Designing a minibinder against TsaE

The surface this binder covers on bacterial TsaE, a tRNA threonylcarbamoyladenosine biosynthesis protein, consists of an exposed strand and the loops and helices beside it, where hydrophobic side chains lie among acidic ones. The 71-residue minibinder starts with its first strand paired to that target strand and its helix lying alongside.

Target sequence: MTVGIVCETAAHTMAVGRRLAGLLRAGDVLLIEGELGVGKTTFVAGLAEGLGVEEPITSPTFILMRTYEGLMPLTHADVYRVETLAEIEDLDLTEAAREGVLAVEWGNAIEQWMPASHLEVRLELTGGEQRTVHLIPRGPGWEKRPLEEVAV

Starting binder: RDYAYRRFDLALFELADGKYRFIILETRFDRDGSARTEPLREFDVDRVTPEQLRSIFRIYFELSAALRRER

Modelled complex:
């Protein structure tokens, strides 16, 4: 069941991430998609806030993974550089997420490597400052989560 | 504990000789915002292969999880 949430501001995008965090469990893997500048880092900052992470969220150039402490670990991965350096065909992200939440920014190129159970989070520019956040459950375990409650 | 919060990173560097270095880092932040960063592990590889990435990712998650459980 796909949920679409219209966000008028960056603060609204962040709030969606914060509310989604309340529905997350250890072992959850999120695929964060969208064009550069659409608000992916803002969304992840919201997730982090909802998980009790106190530090600012950043995306430095040479960091592949950054794990924040919160109510459970949040790992923010940006593996685009890895894709250009080596072909990633045999990556097991399920084990990586076992103890917390893994949020991966990597475009559609690695969708086939995602665990069968994951949440696709697609951010889309829909006019001016407006974004739409699509929450798209994939596989079992997500279809029973009350994703419609994330809408503010 | 001796910090307000901490962060783990996996960083990738391309070396001058064309090799690659992965570094697993722990940064601890004091309440005043000052930070102390320590390298926990370093891996030099000639090429970045899927097998090496899987192994390094596993070590990263295992090490950070083990340290988190200490406190």
């Amino acid at each position: 069941m796909t949920v679409g949430i219209v966000c008028e501001t960056a603060a609204h995008t962040m709030a969606v991430g914060r509310r989604l965090a309340g529905l997350l469990r250890a072992g959850d893997v999120l695929l964060i998609e969208g064009e550069l500048g659409v608000g992916k880092t803002t969304f992840v900052a919201g997730l982090a806030e909802g998980l009790g992470v106190e530090e600012p969220i950043t995306s430095p150039t040479f960091i592949l993974m950054r794990t924040y402490e919160g109510l459970m670990p949040l790992t923010h991965a940006d593996v685009y550089r890895v894709e250009t350096l080596a072909e990633i065909e045999d990556l097991d992200l399920t084990e990586a997420a076992r103890e917390g939440v893994l949020a991966v920014e990597w475009g559609n190129a690695i969708e086939q490597w995602m665990p069968a159970s994951h949440l696709e989070v697609r951010l889309e520019l829909t006019g001016g400052e407006q974004r739409t956040v699509h929450l798209i459950p994939r596989g079992p375990g997500w279809e029973k989560r009350p994703l419609e409650e994330v809408a503010v | 504990r001796d910090y307000a919060y901490r962060r783990f990173d996996l960083a990738l560097f391309e070396l001058a000789d064309g090799k690659y270095r992965f570094i697993i880092l722990e940064t601890r932040f004091d309440r005043d915002g000052s930070a102390r960063t320590e390298p926990l592990r370093e891996f030099d590889v000639d090429r970045v292969t899927p097998e090496q990435l899987r192994s390094i990712f596993r070590i990263y998650f295992e090490l950070s999880a083990a340290l988190r459980r200490e406190r």

Every structure here, and the effect of every swap, comes from computation rather than measurement. Each design is made from the baseline, the best binder so far, and judged against it. Target residues are always marked as such; all others belong to the binder.

1. What is the expected effect of Tyr60→Leu on binding? Result: It is expected to diminish binding greatly. Tyr60, on the binder's helix, rests against target Met65 and hydrogen-bonds to both the backbone and side chain of target Thr67. Leucine has neither the ring nor the hydroxyl, which may be why the binder can no longer be placed reliably.

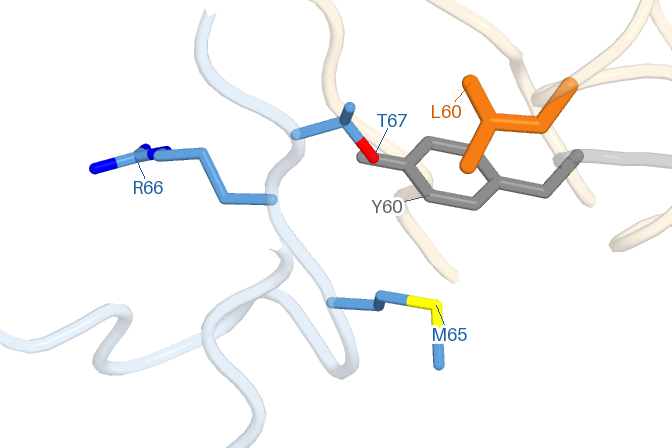
Tyr60→Leu beside target Met65, Arg66 and Thr67, with the old side chain gray, the new one orange and target residues blue. Only one of the repeated predictions is pictured each time, with dashes for its possible hydrogen bonds; a bond that most other predictions lack is treated as absent in the text.

2. Do Asp9→Glu, Leu10→Ile, Tyr60→Met and Ala65→Lys together damage binding? Result: They do; predicted binding suffers badly. In the baseline, Asp9 forms a salt bridge with target Arg66, Leu10 pairs with the backbone of target Leu64 and Met65, and Ala65 grazes target Glu99. The variant has no dependable placement. Losing the Tyr60 hydroxyl again is a plausible cause, but the swaps cannot be separated.

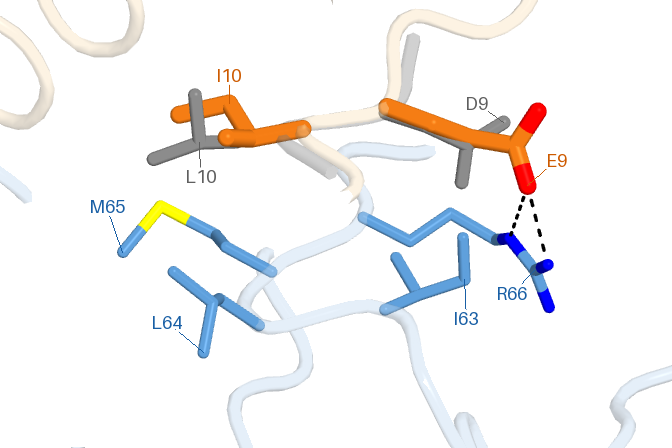
Leu10→Ile and Asp9→Glu beside target Ile63, Leu64, Met65 and Arg66.

3. How does predicted affinity change with Tyr3→Ala, Arg7→Ile, Leu53→Ile and Tyr60→Phe? Result: Predicted affinity falls. The swaps remove the charge that pairs Arg7 with target Glu55, reshape the side chain lying against target Val82 and Ile88, and delete the Tyr60 hydroxyl. Tyr3 only brushes target Glu69. The new arrangement is too uncertain to show which change matters.

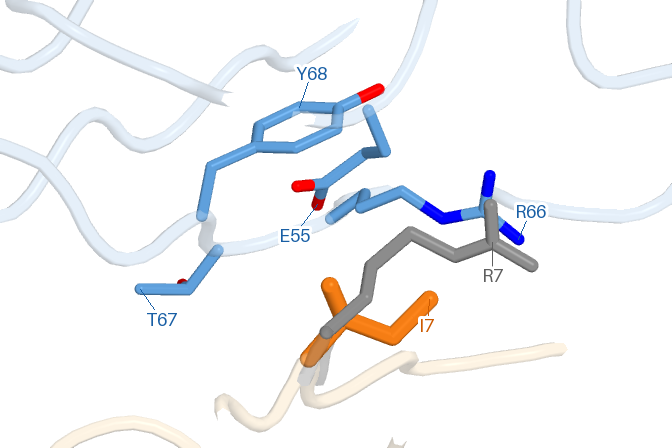
Arg7→Ile near target Glu55, Arg66, Thr67 and Tyr68.

4. Does Tyr60→Trp impair binding? Result: Yes, predicted binding is severely impaired. Tryptophan is aromatic and can donate a hydrogen bond, yet no convincing complex emerges. Its larger ring presumably cannot reproduce the geometry with which tyrosine meets target Met65 and Thr67.

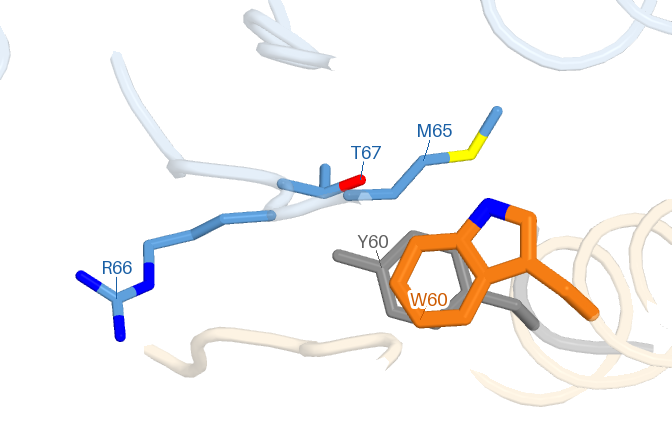
Tyr60→Trp beside target Met65, Arg66 and Thr67.

5. Does Glu14→Pro represent an improvement in binding? Result: Yes, a predicted improvement, and this design becomes the baseline. Glu14, on the first strand, has no steady partner, whereas proline lies against target Phe62. Phe13 now meets that ring too, and Leu10 gains contact with target Met65. A compact nonpolar ring probably suits this aromatic neighbor better than a carboxylate does.

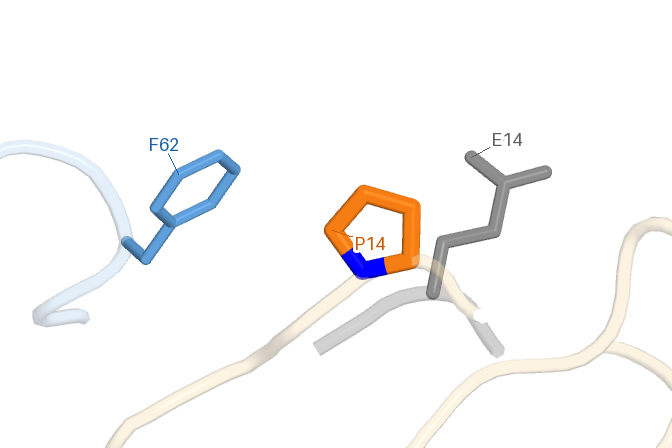
Glu14→Pro beside target Phe62.

6. Suppose Phe13→Trp, Arg54→Asn, Ala65→Arg and Arg68→Val are introduced: what happens to binding? Result: It is predicted to weaken. Trp13 still meets target Phe62, but Asn54 only skims target Leu91, where arginine rests in the baseline. Val68 keeps contact with target Pro73 while losing the salt bridge to target Glu99. Arg65 gains a bridge to target Glu95 but approaches the like charge of target Arg98. No single swap can be blamed.

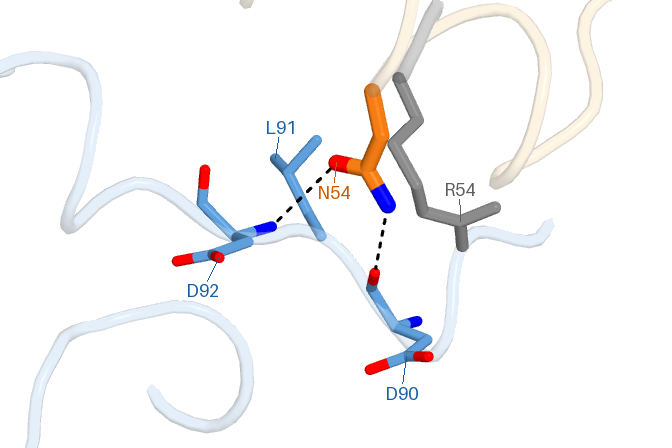
Arg54→Asn near target Asp90, Leu91 and Asp92.

7. What effect should we expect from Arg69→Gly? Result: Essentially no effect on binding is expected, and the baseline stays. Arg69, near the end of the helix, forms a salt bridge with target Glu99, while glycine makes no lasting contact. That bridge seems dispensable, perhaps because Arg68 pairs with the same glutamate.

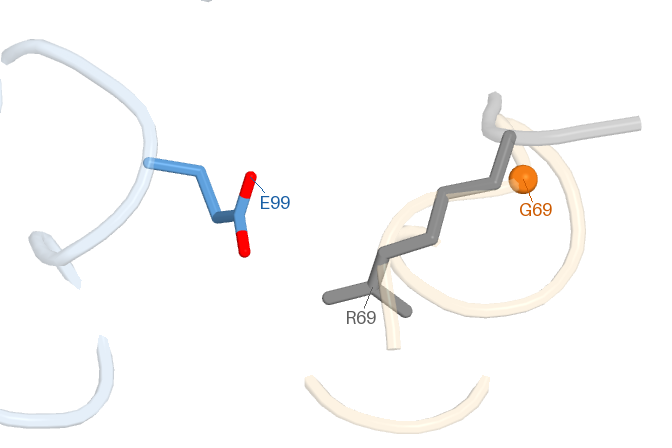
Arg69→Gly near target Glu99.

8. Does Phe29→Lys damage binding? Result: It doesn't; predicted binding is stable. Phe29, on the second strand, hardly reaches target Glu55, and lysine finds no steady partner. A positive charge near an acid does not guarantee a salt bridge, and the swap is not kept.

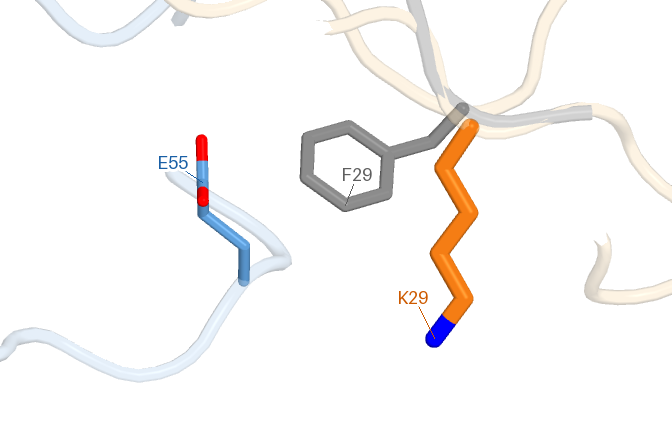
Phe29→Lys near target Glu55.

9. What change in predicted affinity follows Arg54→Lys? Result: Predicted affinity rises, giving a new baseline. Arginine leans on target Leu91, whereas lysine lies against target Asp90 and forms a salt bridge with it. Pro50 and Leu53 also gain contact with target Thr84, and Tyr5 with target Glu69. Since the charge is unchanged, the benefit may come from how the shorter side chain fits this acidic loop.

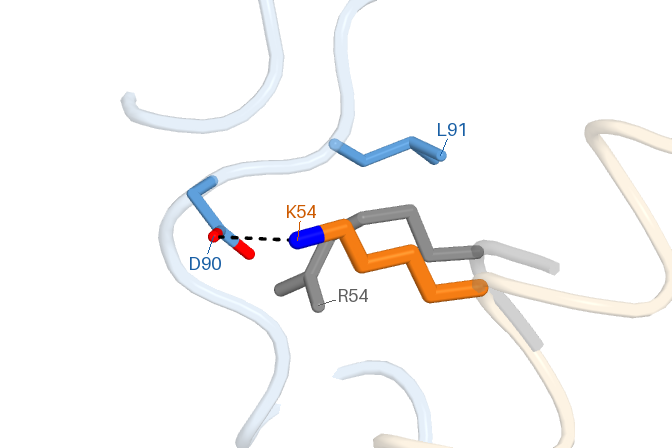
Arg54→Lys beside target Asp90 and Leu91.

10. Does Val48→Gln impair binding? Result: No; modelled binding is left about as it is. This loop position keeps its backbone hydrogen bond to target Thr84. Gln48 and Tyr20 both add hydrogen bonds to target Glu83, while Leu53 loses contact with target Leu85. The gains and loss may cancel, and valine stays.

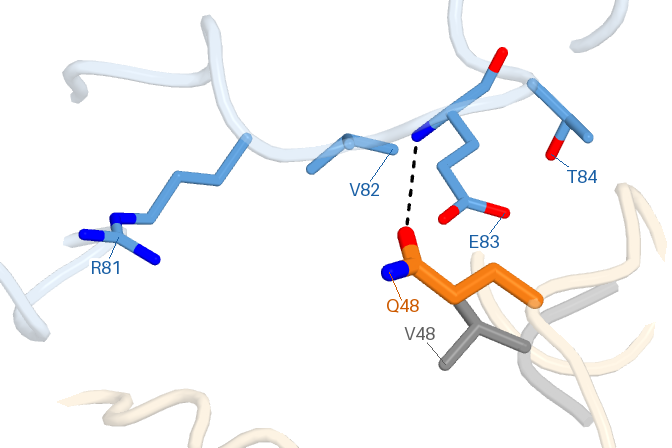
Val48→Gln near target Arg81, Val82, Glu83 and Thr84.

11. Is Pro50→Gly an improvement? Result: No; predicted binding is neither better nor worse. Proline, early in the helix, sits against target Thr84 and Glu87, while glycine merely grazes target Ile88. Elsewhere some contacts lapse, and Lys54 picks up target Leu91. Proline stays, although its packing appears not to be essential.

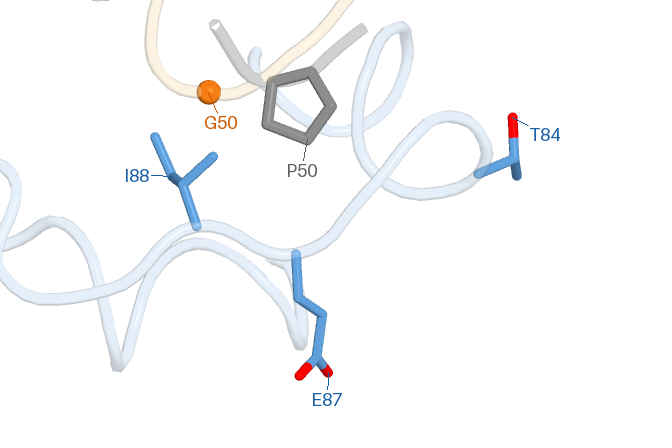
Pro50→Gly near target Thr84, Glu87 and Ile88.

12. Suppose we make Arg7→His, Leu10→Ser, Phe13→Tyr and Leu53→Phe: what becomes of binding? Result: It is predicted to weaken sharply. His7 trades a salt bridge with target Glu55 for a hydrogen bond. Ser10 preserves the backbone pairing but no longer covers target Leu64, and Tyr13 remains on target Phe62. Both Phe53 and the Val48 backbone lose touch with target Thr84. Poorer hydrophobic packing may contribute, though no swap is tested alone.

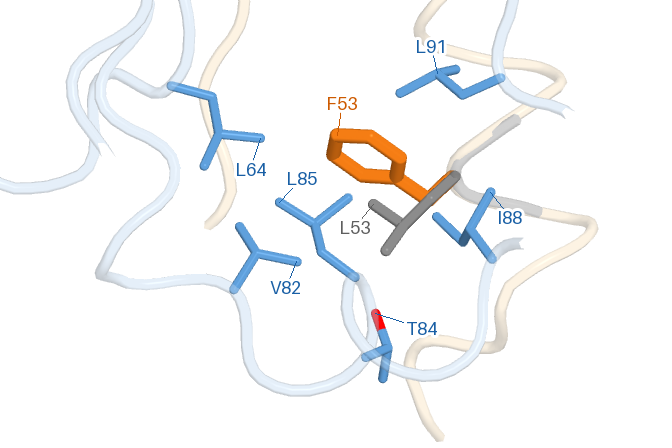
Leu53→Phe among target Leu64, Val82, Thr84, Leu85, Ile88 and Leu91.

13. What is the expected effect of Phe8→Tyr, Val48→His, Thr49→Tyr and Leu53→Ile? Result: They are expected to diminish binding. Position 8 loses its backbone pairing with target Thr67, and positions 48 and 49 leave target Thr84. Where Leu53 spans target Val82, Thr84, Leu85 and Ile88, isoleucine retains only the last. New contacts, including Leu12 with target Val82, apparently fail to offset these combined losses.

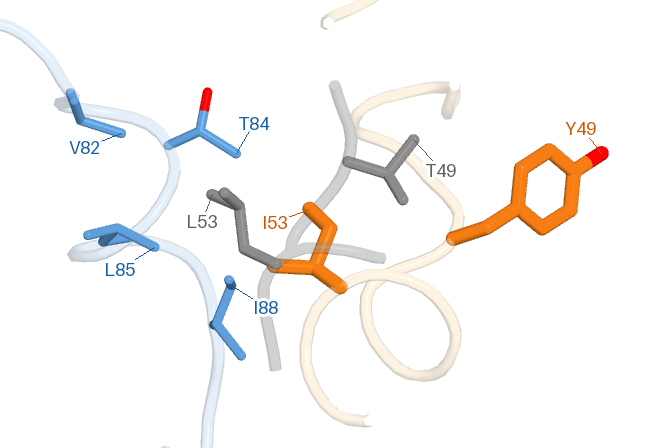
Leu53→Ile and Thr49→Tyr near target Val82, Thr84, Leu85 and Ile88.

14. Does Tyr60→Arg damage binding? Result: It does; computed binding suffers heavily, and the binder's position becomes uncertain. Arginine offers hydrogen-bond donors, but on a flexible, charged chain. Taken with the other replacements here, this suggests that target Met65 and Thr67 favor a ring holding a precisely placed hydroxyl.

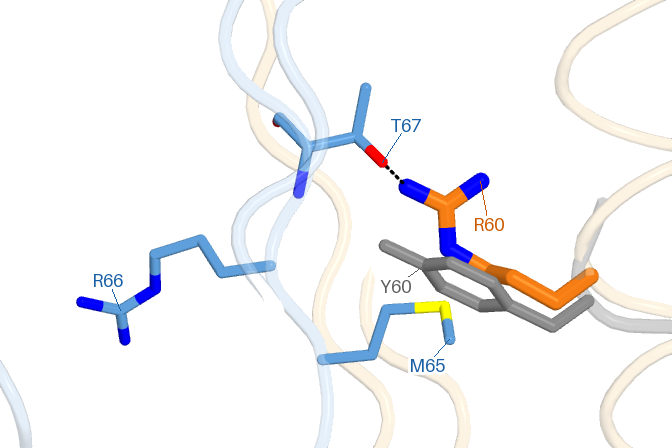
Tyr60→Arg beside target Met65, Arg66 and Thr67.

15. How does predicted affinity respond to Phe13→Arg? Result: Predicted affinity falls. Phenylalanine lies against target Phe62, whereas arginine makes no consistent contact, and Tyr5 also parts from target Glu69. This end of the strand seems to need a nonpolar surface facing the target's ring.

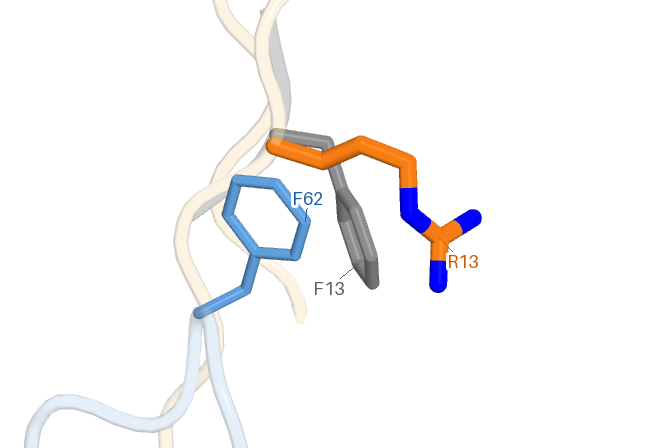
Phe13→Arg near target Phe62.

16. Do Tyr5→Arg, Phe13→Leu, Arg68→Met and Arg69→Tyr impair binding? Result: No, they improve predicted binding, and all four enter the baseline. Arg5 replaces packing against target Glu55 and Glu69 with a salt bridge to the former, and Leu13 maintains contact with target Phe62. Met68 and Tyr69 rest against target Glu99 in place of salt bridges, with Met68 still touching target Pro73. Ser64 gains contact with target Thr67. The credit belongs to the group.

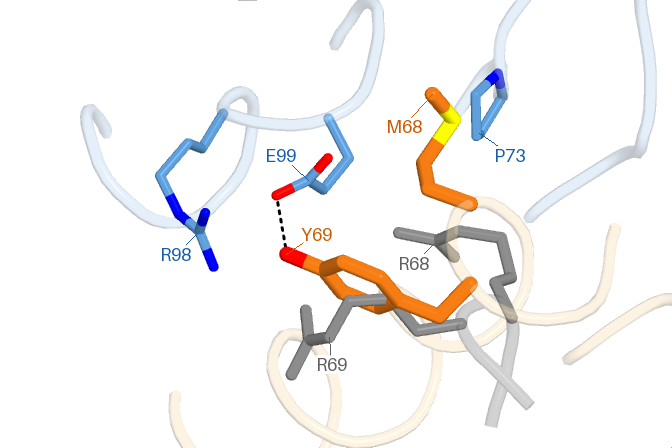
Arg68→Met and Arg69→Tyr near target Pro73, Arg98 and Glu99, with the old binder laid onto the new pose.

17. Do Leu12→Lys, Phe22→Arg, Leu53→Met and Phe57→Tyr represent an improvement? Result: No, a large predicted regression, with no trustworthy placement. In the baseline, Leu12 covers target Leu64, which Phe22 just reaches. Leu53 nestles among target Val82, Leu85 and Ile88, and Phe57 meets target Met65, Leu85 and Leu91. Bringing charges and a hydroxyl to this oily patch is probably costly, although each swap's share is unknown.

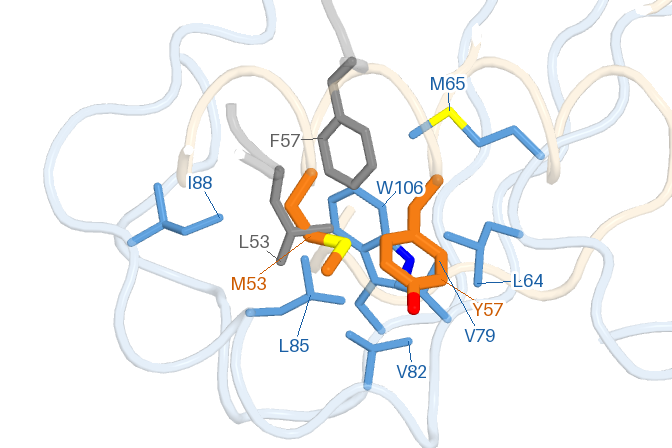
Phe57→Tyr and Leu53→Met near target Leu64, Met65, Val82, Leu85 and Ile88, with the variant laid onto the earlier design's pose.

18. Suppose Leu10→Ile is introduced alone: what happens to binding? Result: It is predicted to weaken greatly. Isoleucine keeps both the backbone pairing and the packing with target Leu64 and Met65, so local contacts do not explain the drop. Farther away, Arg1, Pro50 and Ser64 lose their contacts with target Glu69, Glu87 and Thr67, respectively. Branching closer to the backbone might shift how the whole binder sits.

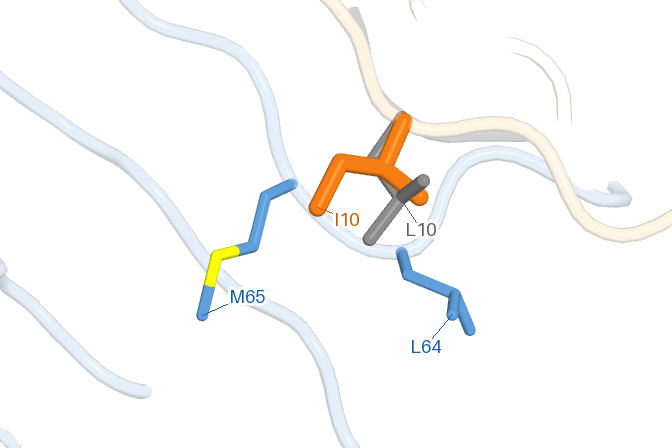
Leu10→Ile beside target Leu64 and Met65.

19. What is the expected effect of Arg5→Trp? Result: It is expected to have little or no effect, so arginine stays. Tryptophan exchanges the salt bridge to target Glu55 for packing against that residue and target Glu69. Arg7 settles against target Glu55, while Ser64 leaves target Thr67. Charge pairing and broad ring contact seem similarly acceptable here.

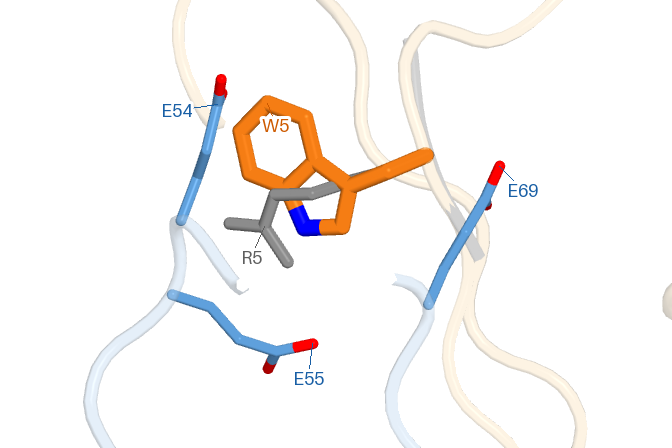
Arg5→Trp near target Glu54, Glu55 and Glu69.

The best binder overall is design 16, which carries Tyr5→Arg, Phe13→Leu, Glu14→Pro, Arg54→Lys, Arg68→Met and Arg69→Tyr. Its predicted binding is far better than that of the starting binder, and its interface is modelled with confidence.

Final binder: RDYARRRFDLALLPLADGKYRFIILETRFDRDGSARTEPLREFDVDRVTPEQLKSIFRIYFELSAALMYER

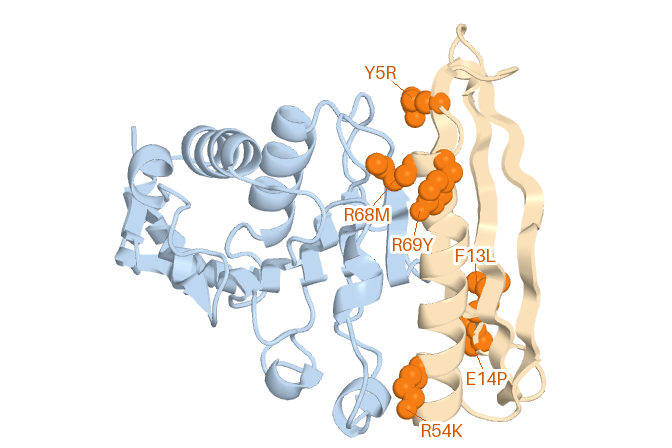
The whole final complex, with the target pale blue, the binder pale orange and the side chains that differ from the start as orange spheres.

So what does TsaE want from a binder? The predictions favor a strand whose backbone, at positions 8, 10 and 12, pairs with the target between Phe62 and Thr67. Leucines at 10 and 12 cover target Leu64, while nonpolar Leu13 and Pro14 meet target Phe62. Arg7 and Asp9 supply opposite charges for target Glu55 and Arg66, though neither is tested alone.

On the helix, the predictions favor tyrosine at 60, with its ring on target Met65 and its hydroxyl at target Thr67, and lysine at 54 for target Asp90. Hydrophobic Leu53 and Phe57 cover the patch around target Leu85; every design that alters them fares worse, but always alongside other swaps. Positions 5, 29, 48, 50 and 69 tolerate the single swaps tried, and salt bridges to target Glu99 appear optional. The predictions argue against replacing Tyr60, putting isoleucine at 10 or arginine at 13, and, less certainly, bringing charge onto the hydrophobic surface around target Leu64.